# Substitutions in a nanobody against an Immunity protein 63 domain-containing protein

The target is an Immunity protein 63 domain-containing protein from Alphaproteobacteria.

Target sequence: MTESEQPTKADLDRSARALLAFLERNLHERLFDYPFGSSYPKNSCESVSLIHTYLLEEKYRLGNVRIIKGTNRRHEHHLWVMADDLIYDLTAHQFPSREPVIGALADKFLLDEYPDWSFETNRDFVDRDEVIALYRAGVIPF

Starting nanobody: QVQLVESGGGLVQAGGSLRLSCAASGSLFDYYFMGWYRQAPGKQRELVAAITNKGSTDYADSVKGRFTLSRDNAKNTVYLQMNSLKPEDTAVYYCNVQFTGSYWGQGTQVTVSS

Predicted complex (target, then binder):
């Protein structure tokens, strides 16, 4: 079965907003118990980045999704997603006065506060099969 | 704003090698997240390789083991070493920088003949 055509930025942004709404709703409804989900958006940047990545790869068959691990001067980490040159950070609002980042070409806060970037390639923290099963069952909208 | 100058494209026979260069303007090159993308006729642009400001690299599965991306901060330049080239690698290759915005080069043609 062929998946959808190559997505536009608008498609990716709409999917990101759907996931964002689910992550916030899941705090009360507890439909998906993922690592640090009960403290979302705090402490959950790795979990959320993995969930978002799995959904992008499943729905859109993208080969260009990357998770960035940014490190600050105190050696603290923050993780977010890039699809091509678009930045998605659905846990950005853990920081004061920040809103979730949806499809931005640049983000000054991430560059300034977490300037040491590396690729995060370890995906053990969240089970891909569980995310995909919940997506296919209609529990996680995307 | 960041300006990018790409070079090193050309015509090469299958099995051959090319090295692409992308020189970037600006005094803050050490902070640039850089990548190479390619677009073949009639196909969507795809990521080939990316390198973070700290030198961490990632590659598309189709080029792993054959392509190597590196950066030379003294020359404000990234290099894509392309070995064992295949006709399927034929495309226009674009350099990209992510910094205070997203900036693209003009593209350089790579043609791999059988």
């Amino acid at each position: 079965m062929t998946e959808s055509e190559q997505p536009t930025k608008a498609d990716l942004d709409r999917s990101a907003r759907a996931l964002l709404a689910f992550l916030e709703r899941n705090l009360h409804e507890r439909l998906f118990d993922y690592p640090f989900g009960s403290s979302y958006p705090k402490n959950s940047c790795e979990s959320v980045s993995l969930i978002h990545t799995y959904l992008l790869e499943e729905k859109y068959r993208l080969g260009n999704v990357r998770i960035i691990k940014g490190t600050n001067r105190r050696h603290e980490h923050h993780l977010w997603v890039m699809a091509d040159d678009l930045i998605y950070d659905l846990t950005a609002h853990q920081f004061p006065s920040r809103e979730p980042v949806i499809g931005a070409l640049a983000d000054k806060f991430l560059l300034d506060e977490y300037p040491d970037w590396s690729f995060e390639t370890n995906r053990d923290f969240v089970d891909r099969d569980e995310v995909i099963a919940l997506y296919r069952a209609g529990v996680i909208p995307f | 704003q960041v300006q990018l100058v790409e070079s090193g494209g050309g015509l090469v026979q299958a099995g051959g090698s090319l090295r692409l260069s992308c020189a970037a303007s600006g005094s803050l090159f050490d902070y640039y997240f850089m990548g190479w993308y390619r677009q073949a006729p009639g196909k969507q642009r795809e990521l080939v390789a990316a390198i973070t400001n700290k030198g961490s690299t990632d590659y598309a599965d189709s080029v792993k083991g054959r392509f190597t991306l590196s950066r030379d901060n003294a020359k404000n330049t990234v290099y894509l070493q392309m070995n064992s080239l295949k006709p399927e690698d034929t495309a226009v290759y674009y350099c990209n920088v992510q910094f205070t915005g997203s900036y693209w080069g003009q593209g350089t043609q790579v043609t791999v003949s059988s």

All structures and binding effects here come from calculation, not experiment. Numbering is sequential along each chain, not by an antibody scheme, and residues are the nanobody's unless marked as the target's.

The starting design lays its second binding loop, CDR2, along target strand residues Asp116 to Phe119, with Thr52 and Asn53 hydrogen bonding to the backbone. Phe33 in CDR1 meets a hydrophobic patch around target Met82 and Trp117. CDR3 reaches target Asp85, Leu105 and Leu111, while framework Arg45 pairs with target Asp84.

Each round starts from the best design so far, and its substitutions carry forward only if it scores above that design.

## Round 1: threonine in place of Ser56

Ser56 in CDR2 rests against target Ser118. With threonine, predicted affinity decreases. No reliable pose emerges, so contacts cannot explain the loss.

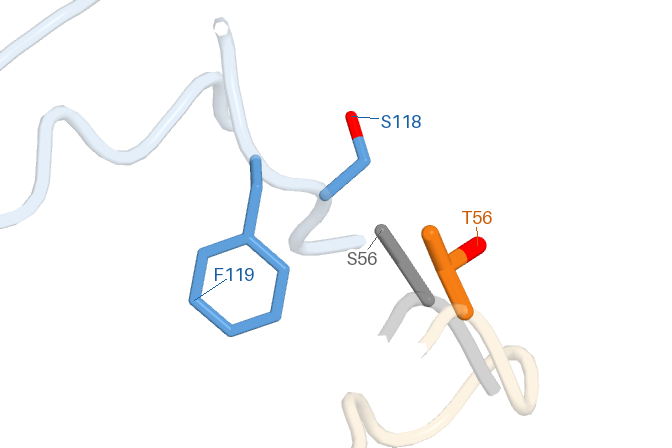
Threonine in place of Ser56 near target Ser118 and Phe119, with the old side chain gray, the new orange and the target's residues blue. Here and below, any dashes link polar atoms that lie close in one sampled model; the text follows the consensus of the predictions, so the two can differ.

## Round 2: isoleucine in place of Gly101

Gly101 in CDR3 grazes target Leu105 and Ala106. The calculation strongly favors isoleucine, which is kept. It only brushes target Ala106, but Tyr32 now meets target Leu111 and Pro115 and bonds to the former's backbone, suggesting an indirect benefit.

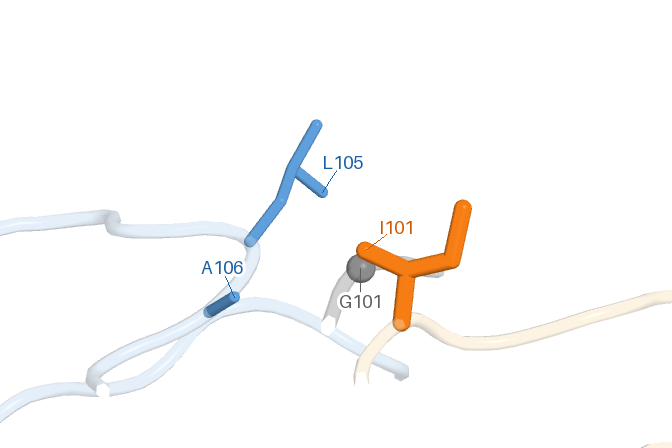
Isoleucine in place of Gly101, near target Leu105 and Ala106.

## Round 3: isoleucine in place of Phe33, tryptophan in place of Asp58

Phe33 now touches target Arg66 and Trp117, and Asp58 in CDR2 touches target Phe119. The variant scores far below the best design so far. It binds in a different modelled pose, with Ile33 on target Trp117 and Trp58 over at target Ala106 and Lys108. Neither substitution can be blamed alone.

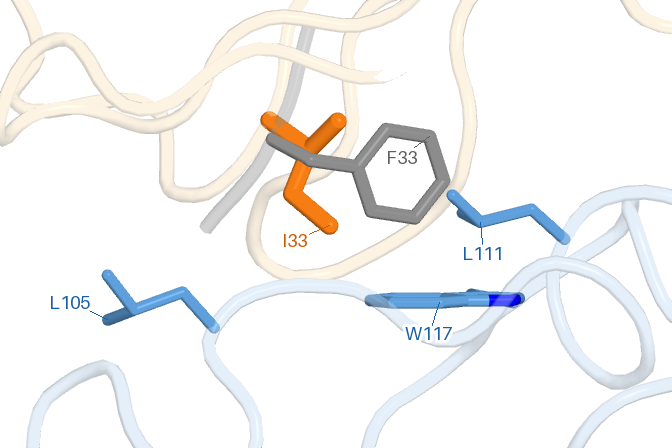
Isoleucine in place of Phe33, with the old binder laid onto the new pose, near target Leu105, Leu111 and Trp117.

## Round 4: serine in place of Thr52, arginine in place of Asp58

Thr52 lies along target Trp117 to Phe119, and Asp58 also meets that phenylalanine. By the model, binding becomes much less likely, and the pose is uncertain. Losing threonine's methyl group or bringing positive charge near target Arg66 could contribute.

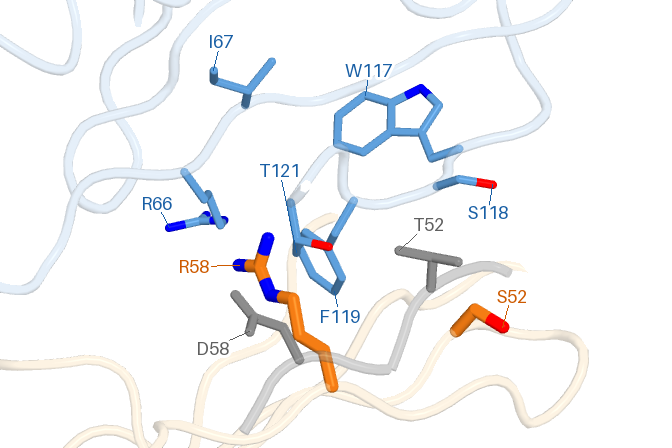
Serine in place of Thr52 and arginine in place of Asp58, laid onto the earlier pose, near target Arg66, Trp117 and Phe119.

## Round 5: leucine in place of Ala50, arginine in place of Lys54

In CDR2, Ala50 sits against target Phe119, and Lys54 against target Asp116 and Trp117. Predicted affinity decreases sharply. Arg54 forms a salt bridge with target Asp116 and Leu50 reaches target Arg66, but Tyr32 and Tyr37 lose hydrogen bonds. Leucine's bulk may wedge the surfaces apart.

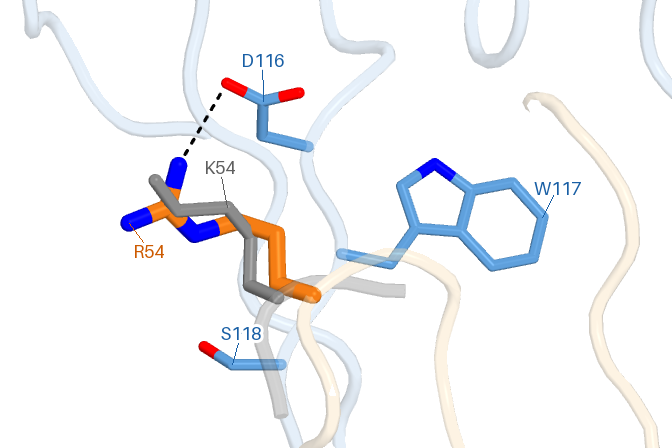
Arginine in place of Lys54, near target Asp116 and Trp117.

## Round 6: serine in place of Phe29, tyrosine in place of Thr100

Phe29 in CDR1 has no lasting contact, while Thr100 in CDR3 skims target Ala106 and Leu111. The calculation favors the pair, and both carry forward. Neither new residue adds contact, though Tyr37 now meets target Asp84 and Trp104 meets target Asp85. The cause remains unclear.

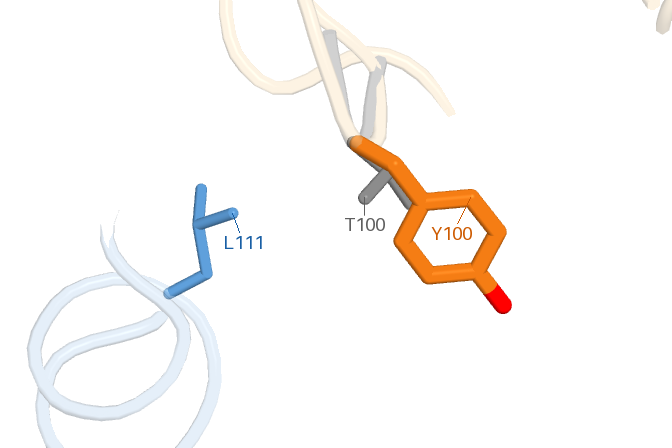
Tyrosine in place of Thr100, near target Leu111.

## Round 7: leucine in place of Ala50

Ala50, against target Phe119, now changes alone. The calculation strongly disfavors leucine. It still touches that ring, but framework contacts with target Gln6, Tyr60 and Asp84 disappear. The space probably suits a small side chain, which could also explain round 5.

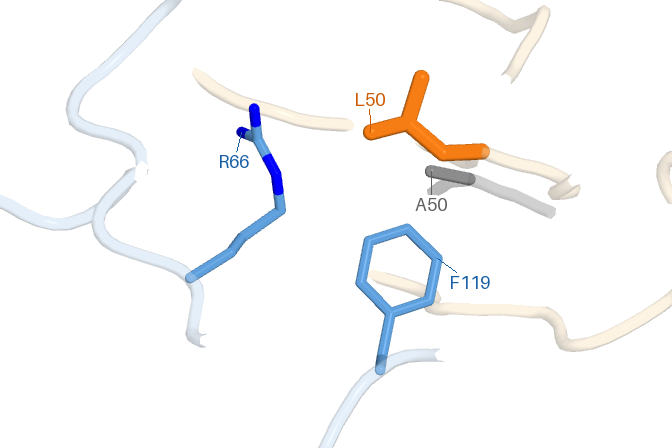
Leucine in place of Ala50, near target Arg66 and Phe119.

## Round 8: isoleucine in place of Phe33, glycine in place of Ile101

Phe33 contacts target Trp117 and Phe119, while Ile101 grazes target Leu105 and Ala106. Predicted affinity increases, and both substitutions are kept. Local contacts persist, while Gln98 regains a hydrogen bond to the backbone of target Leu105, and Ser102 to target Asp85. Glycine may let CDR3 settle; the earlier advantage of Ile101 seems dispensable in this setting.

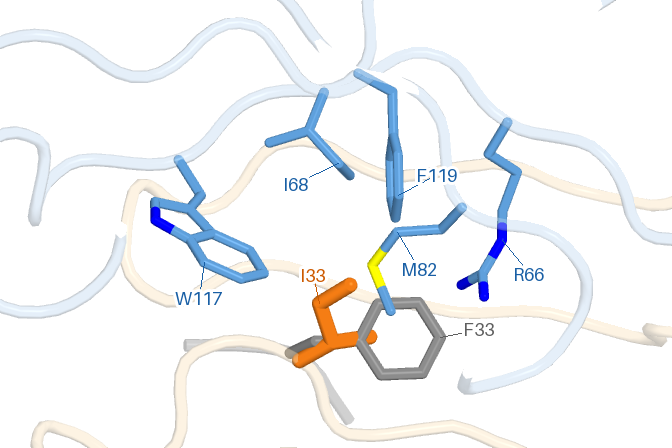
Isoleucine in place of Phe33, near target Met82, Trp117 and Phe119.

## Round 9: glycine in place of Lys54, tryptophan in place of Asp58, leucine in place of Gln98

Lys54 touches target Asp116, and Asp58 target Phe119. Gln98 in CDR3 meets target Trp117 and bonds to target Leu105. The variant scores above the best design so far and replaces it.

Gly54 bonds backbone to backbone with target Trp117, Trp58 spreads over target Asn64, Arg66 and Phe119, and Leu98 lies against target Leu111 and Trp117. Tyr100 also reaches target Lys108. Closer strand pairing and more buried hydrophobic surface plausibly outweigh the loss of Arg45's salt bridge. Ile33 and Trp58, disfavored together in round 3, now coexist, so context appears to matter.

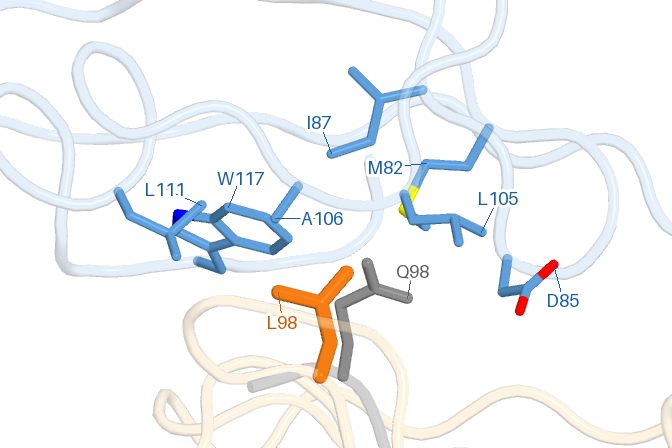
Leucine in place of Gln98, near target Leu105, Leu111 and Trp117.

## Round 10: aspartate in place of Tyr32, isoleucine in place of Thr57

Tyr32 in CDR1 contacts target Leu111, Pro115 and Trp117, while Thr57 in CDR2 skims target Phe119. The model finds this variant much less likely to bind. Asp32 holds no steady contact, whereas Ile57 remains marginal, making the lost aromatic ring the likelier cause.

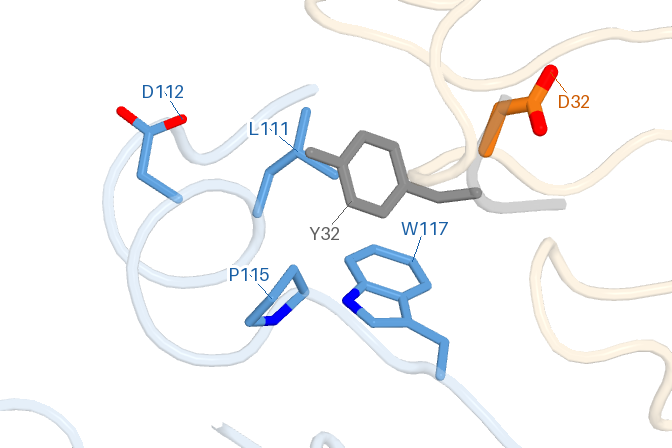
Aspartate in place of Tyr32, near target Leu111, Pro115 and Trp117.

## Round 11: phenylalanine in place of Ser56, isoleucine in place of Thr57, tryptophan in place of Tyr100

Ser56 hydrogen bonds to the backbone of target Phe119, a residue Thr57 brushes, and Tyr100 bonds to target Asp112. Predicted affinity falls steeply. The pose shifts, and these bonds vanish along with that of Gly54. Phe56 retains target Ser118 and Trp100 retains target Lys108 and Leu111, but bulk apparently cannot replace well-placed hydroxyls.

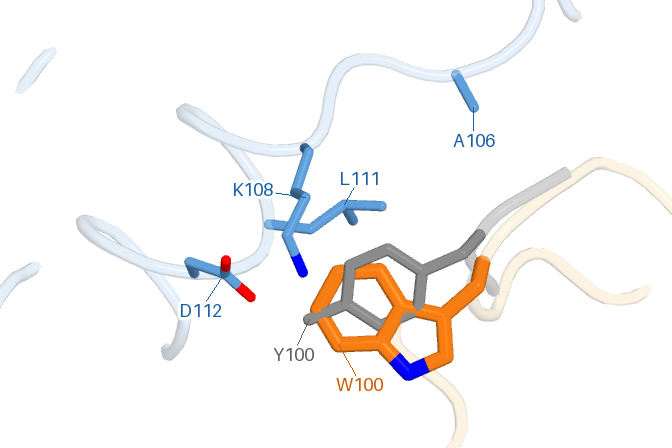
Tryptophan in place of Tyr100, near target Lys108, Leu111 and Asp112.

## Round 12: phenylalanine in place of Leu98, isoleucine in place of Tyr100, arginine in place of Ser102

Leu98 touches target Leu111 and Trp117, Tyr100 lies on the target helix, and Ser102 bonds to target Asp85. This CDR3 combination scores below the best design so far. Arg102 forms a salt bridge with target Asp85, but Phe98 moves to target Met82 and Asp85, and Ile100 makes only glancing contact. Loosening the hold on the helix may cost more than the charge pair returns.

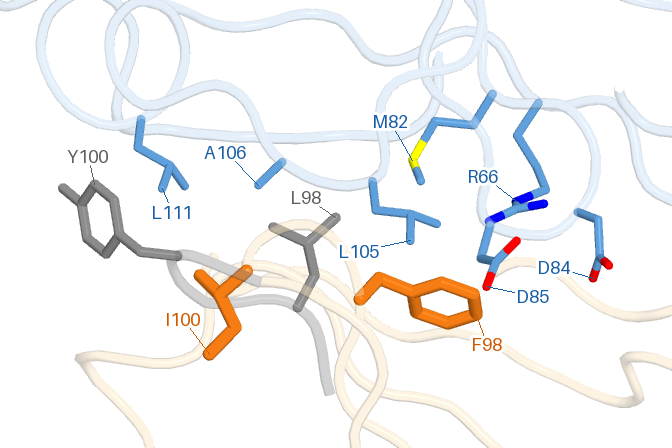
Phenylalanine in place of Leu98 and isoleucine in place of Tyr100, near target Met82, Asp85 and Leu111.

## Round 13: lysine in place of Gly54, asparagine in place of Phe99

Gly54 pairs with the backbone of target Trp117, and Phe99 in CDR3 grazes target Leu111. The calculation strongly disfavors the variant and yields no dependable pose. Earlier designs docked with Lys54, so Phe99 may matter more than its contacts suggest, though this round cannot separate them.

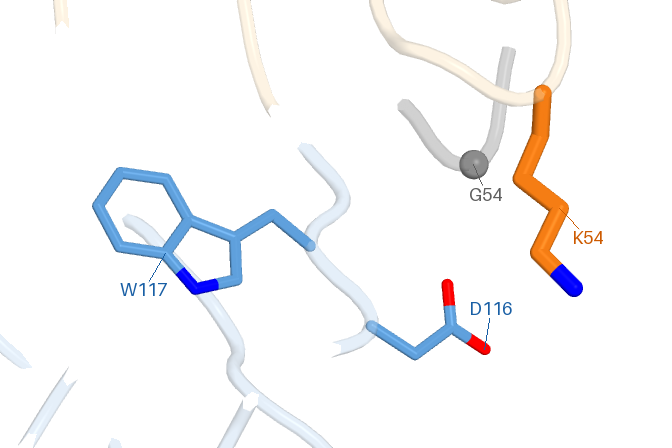
Lysine in place of Gly54, laid onto the earlier pose, near target Asp116 and Trp117.

## Round 14: histidine in place of Thr52, leucine in place of Phe99

Thr52 spans target Trp117 to Phe119, while Phe99 lightly meets target Leu111. Binding is far less likely, by the model. His52 keeps the backbone bond to target Trp117 but loses target Ser118 and Phe119, and Tyr32 and Asn53 lose hydrogen bonds. Histidine may fit poorly against the strand, although Leu99 could contribute.

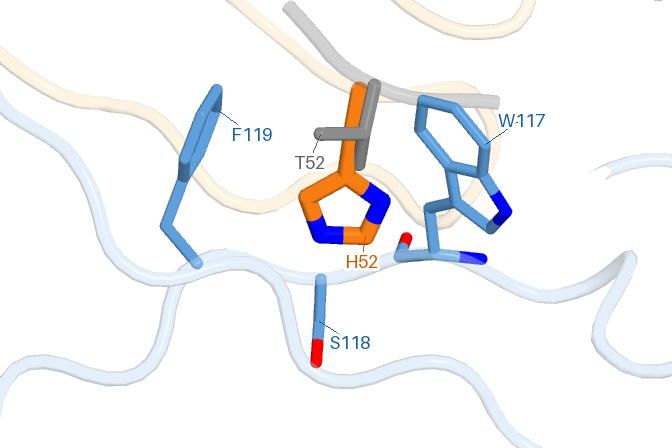
Histidine in place of Thr52, near target Trp117, Ser118 and Phe119.

## Round 15: aspartate in place of Trp58, threonine in place of Tyr100

Trp58 covers target Asn64, Arg66 and Phe119, and Tyr100 covers target Lys108, Leu111 and Asp112. Restoring the starting residues greatly decreases predicted affinity. Asp58 keeps only target Phe119, and Thr100 scarcely reaches the surface, suggesting that one or both rings now support the interface.

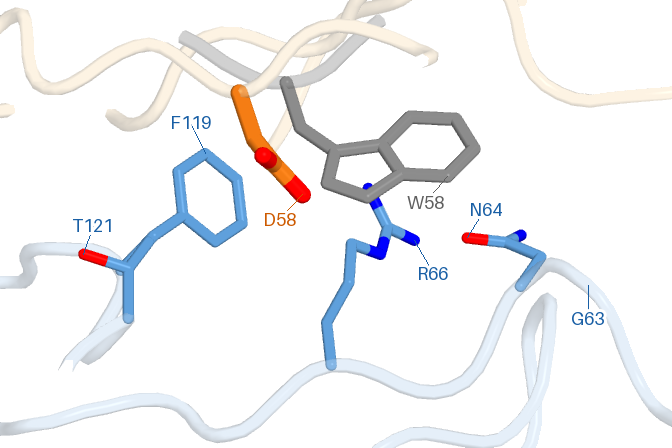
Aspartate in place of Trp58, near target Asn64, Arg66 and Phe119.

## Round 16: serine in place of Thr52, alanine in place of Gly101

Thr52 lies along the target strand, and Gly101 skims target Leu105 and Ala106. The calculation disfavors the pair. Ser52 keeps the backbone bond but loses target Ser118, while Ser102 loses packing against target Asp85 and Leu105. Either the missing methyl at 52 or the added one at 101 could loosen the fit.

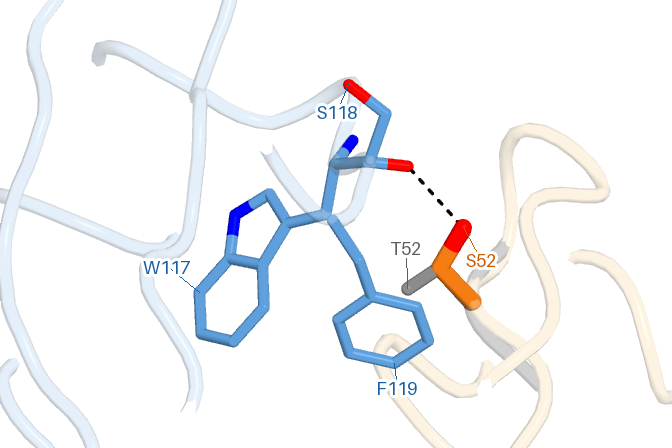
Serine in place of Thr52, near target Trp117, Ser118 and Phe119.

## The resulting design and what the target wants

The best design overall comes from round 9 and scores far above the start, with a confidently predicted interface. Its new residues are Ser29, Ile33, Gly54, Trp58, Leu98 and Tyr100.

Final sequence: QVQLVESGGGLVQAGGSLRLSCAASGSLSDYYIMGWYRQAPGKQRELVAAITNGGSTWYADSVKGRFTLSRDNAKNTVYLQMNSLKPEDTAVYYCNVLFYGSYWGQGTQVTVSS

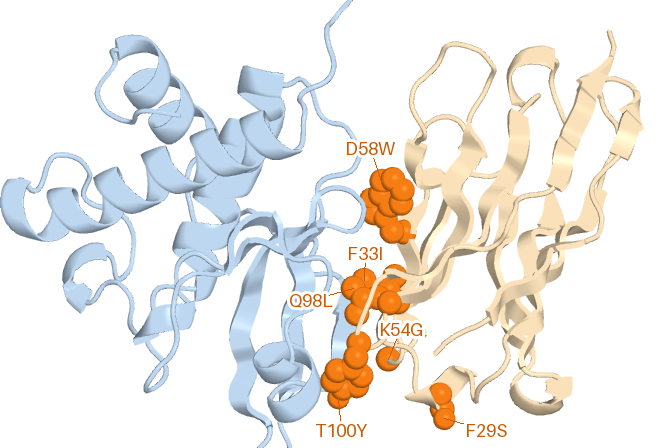
The final complex, with the target pale blue, the binder pale orange and side chains that differ from the start as orange spheres.

The predictions favor a CDR2 that hugs the target strand around Trp117 and Phe119: small Ala50, flexible Gly54, and compact polar Thr52, Asn53 and Ser56 bonding to the backbone. Around it, they favor aliphatic Ile33 and Leu98 against target Trp117, broad Trp58 over target Arg66, and Tyr32 and Tyr100 offering both rings and hydrogen bonds at target Leu111 and Asp112. Most of these preferences are inferred from combined substitutions.

The predictions disfavor extra bulk at 50 or 56, and combinations that replace Thr52 or remove the rings at 32, 58, 99 or 100. They also favor preserving this close fit over adding a salt bridge at its expense.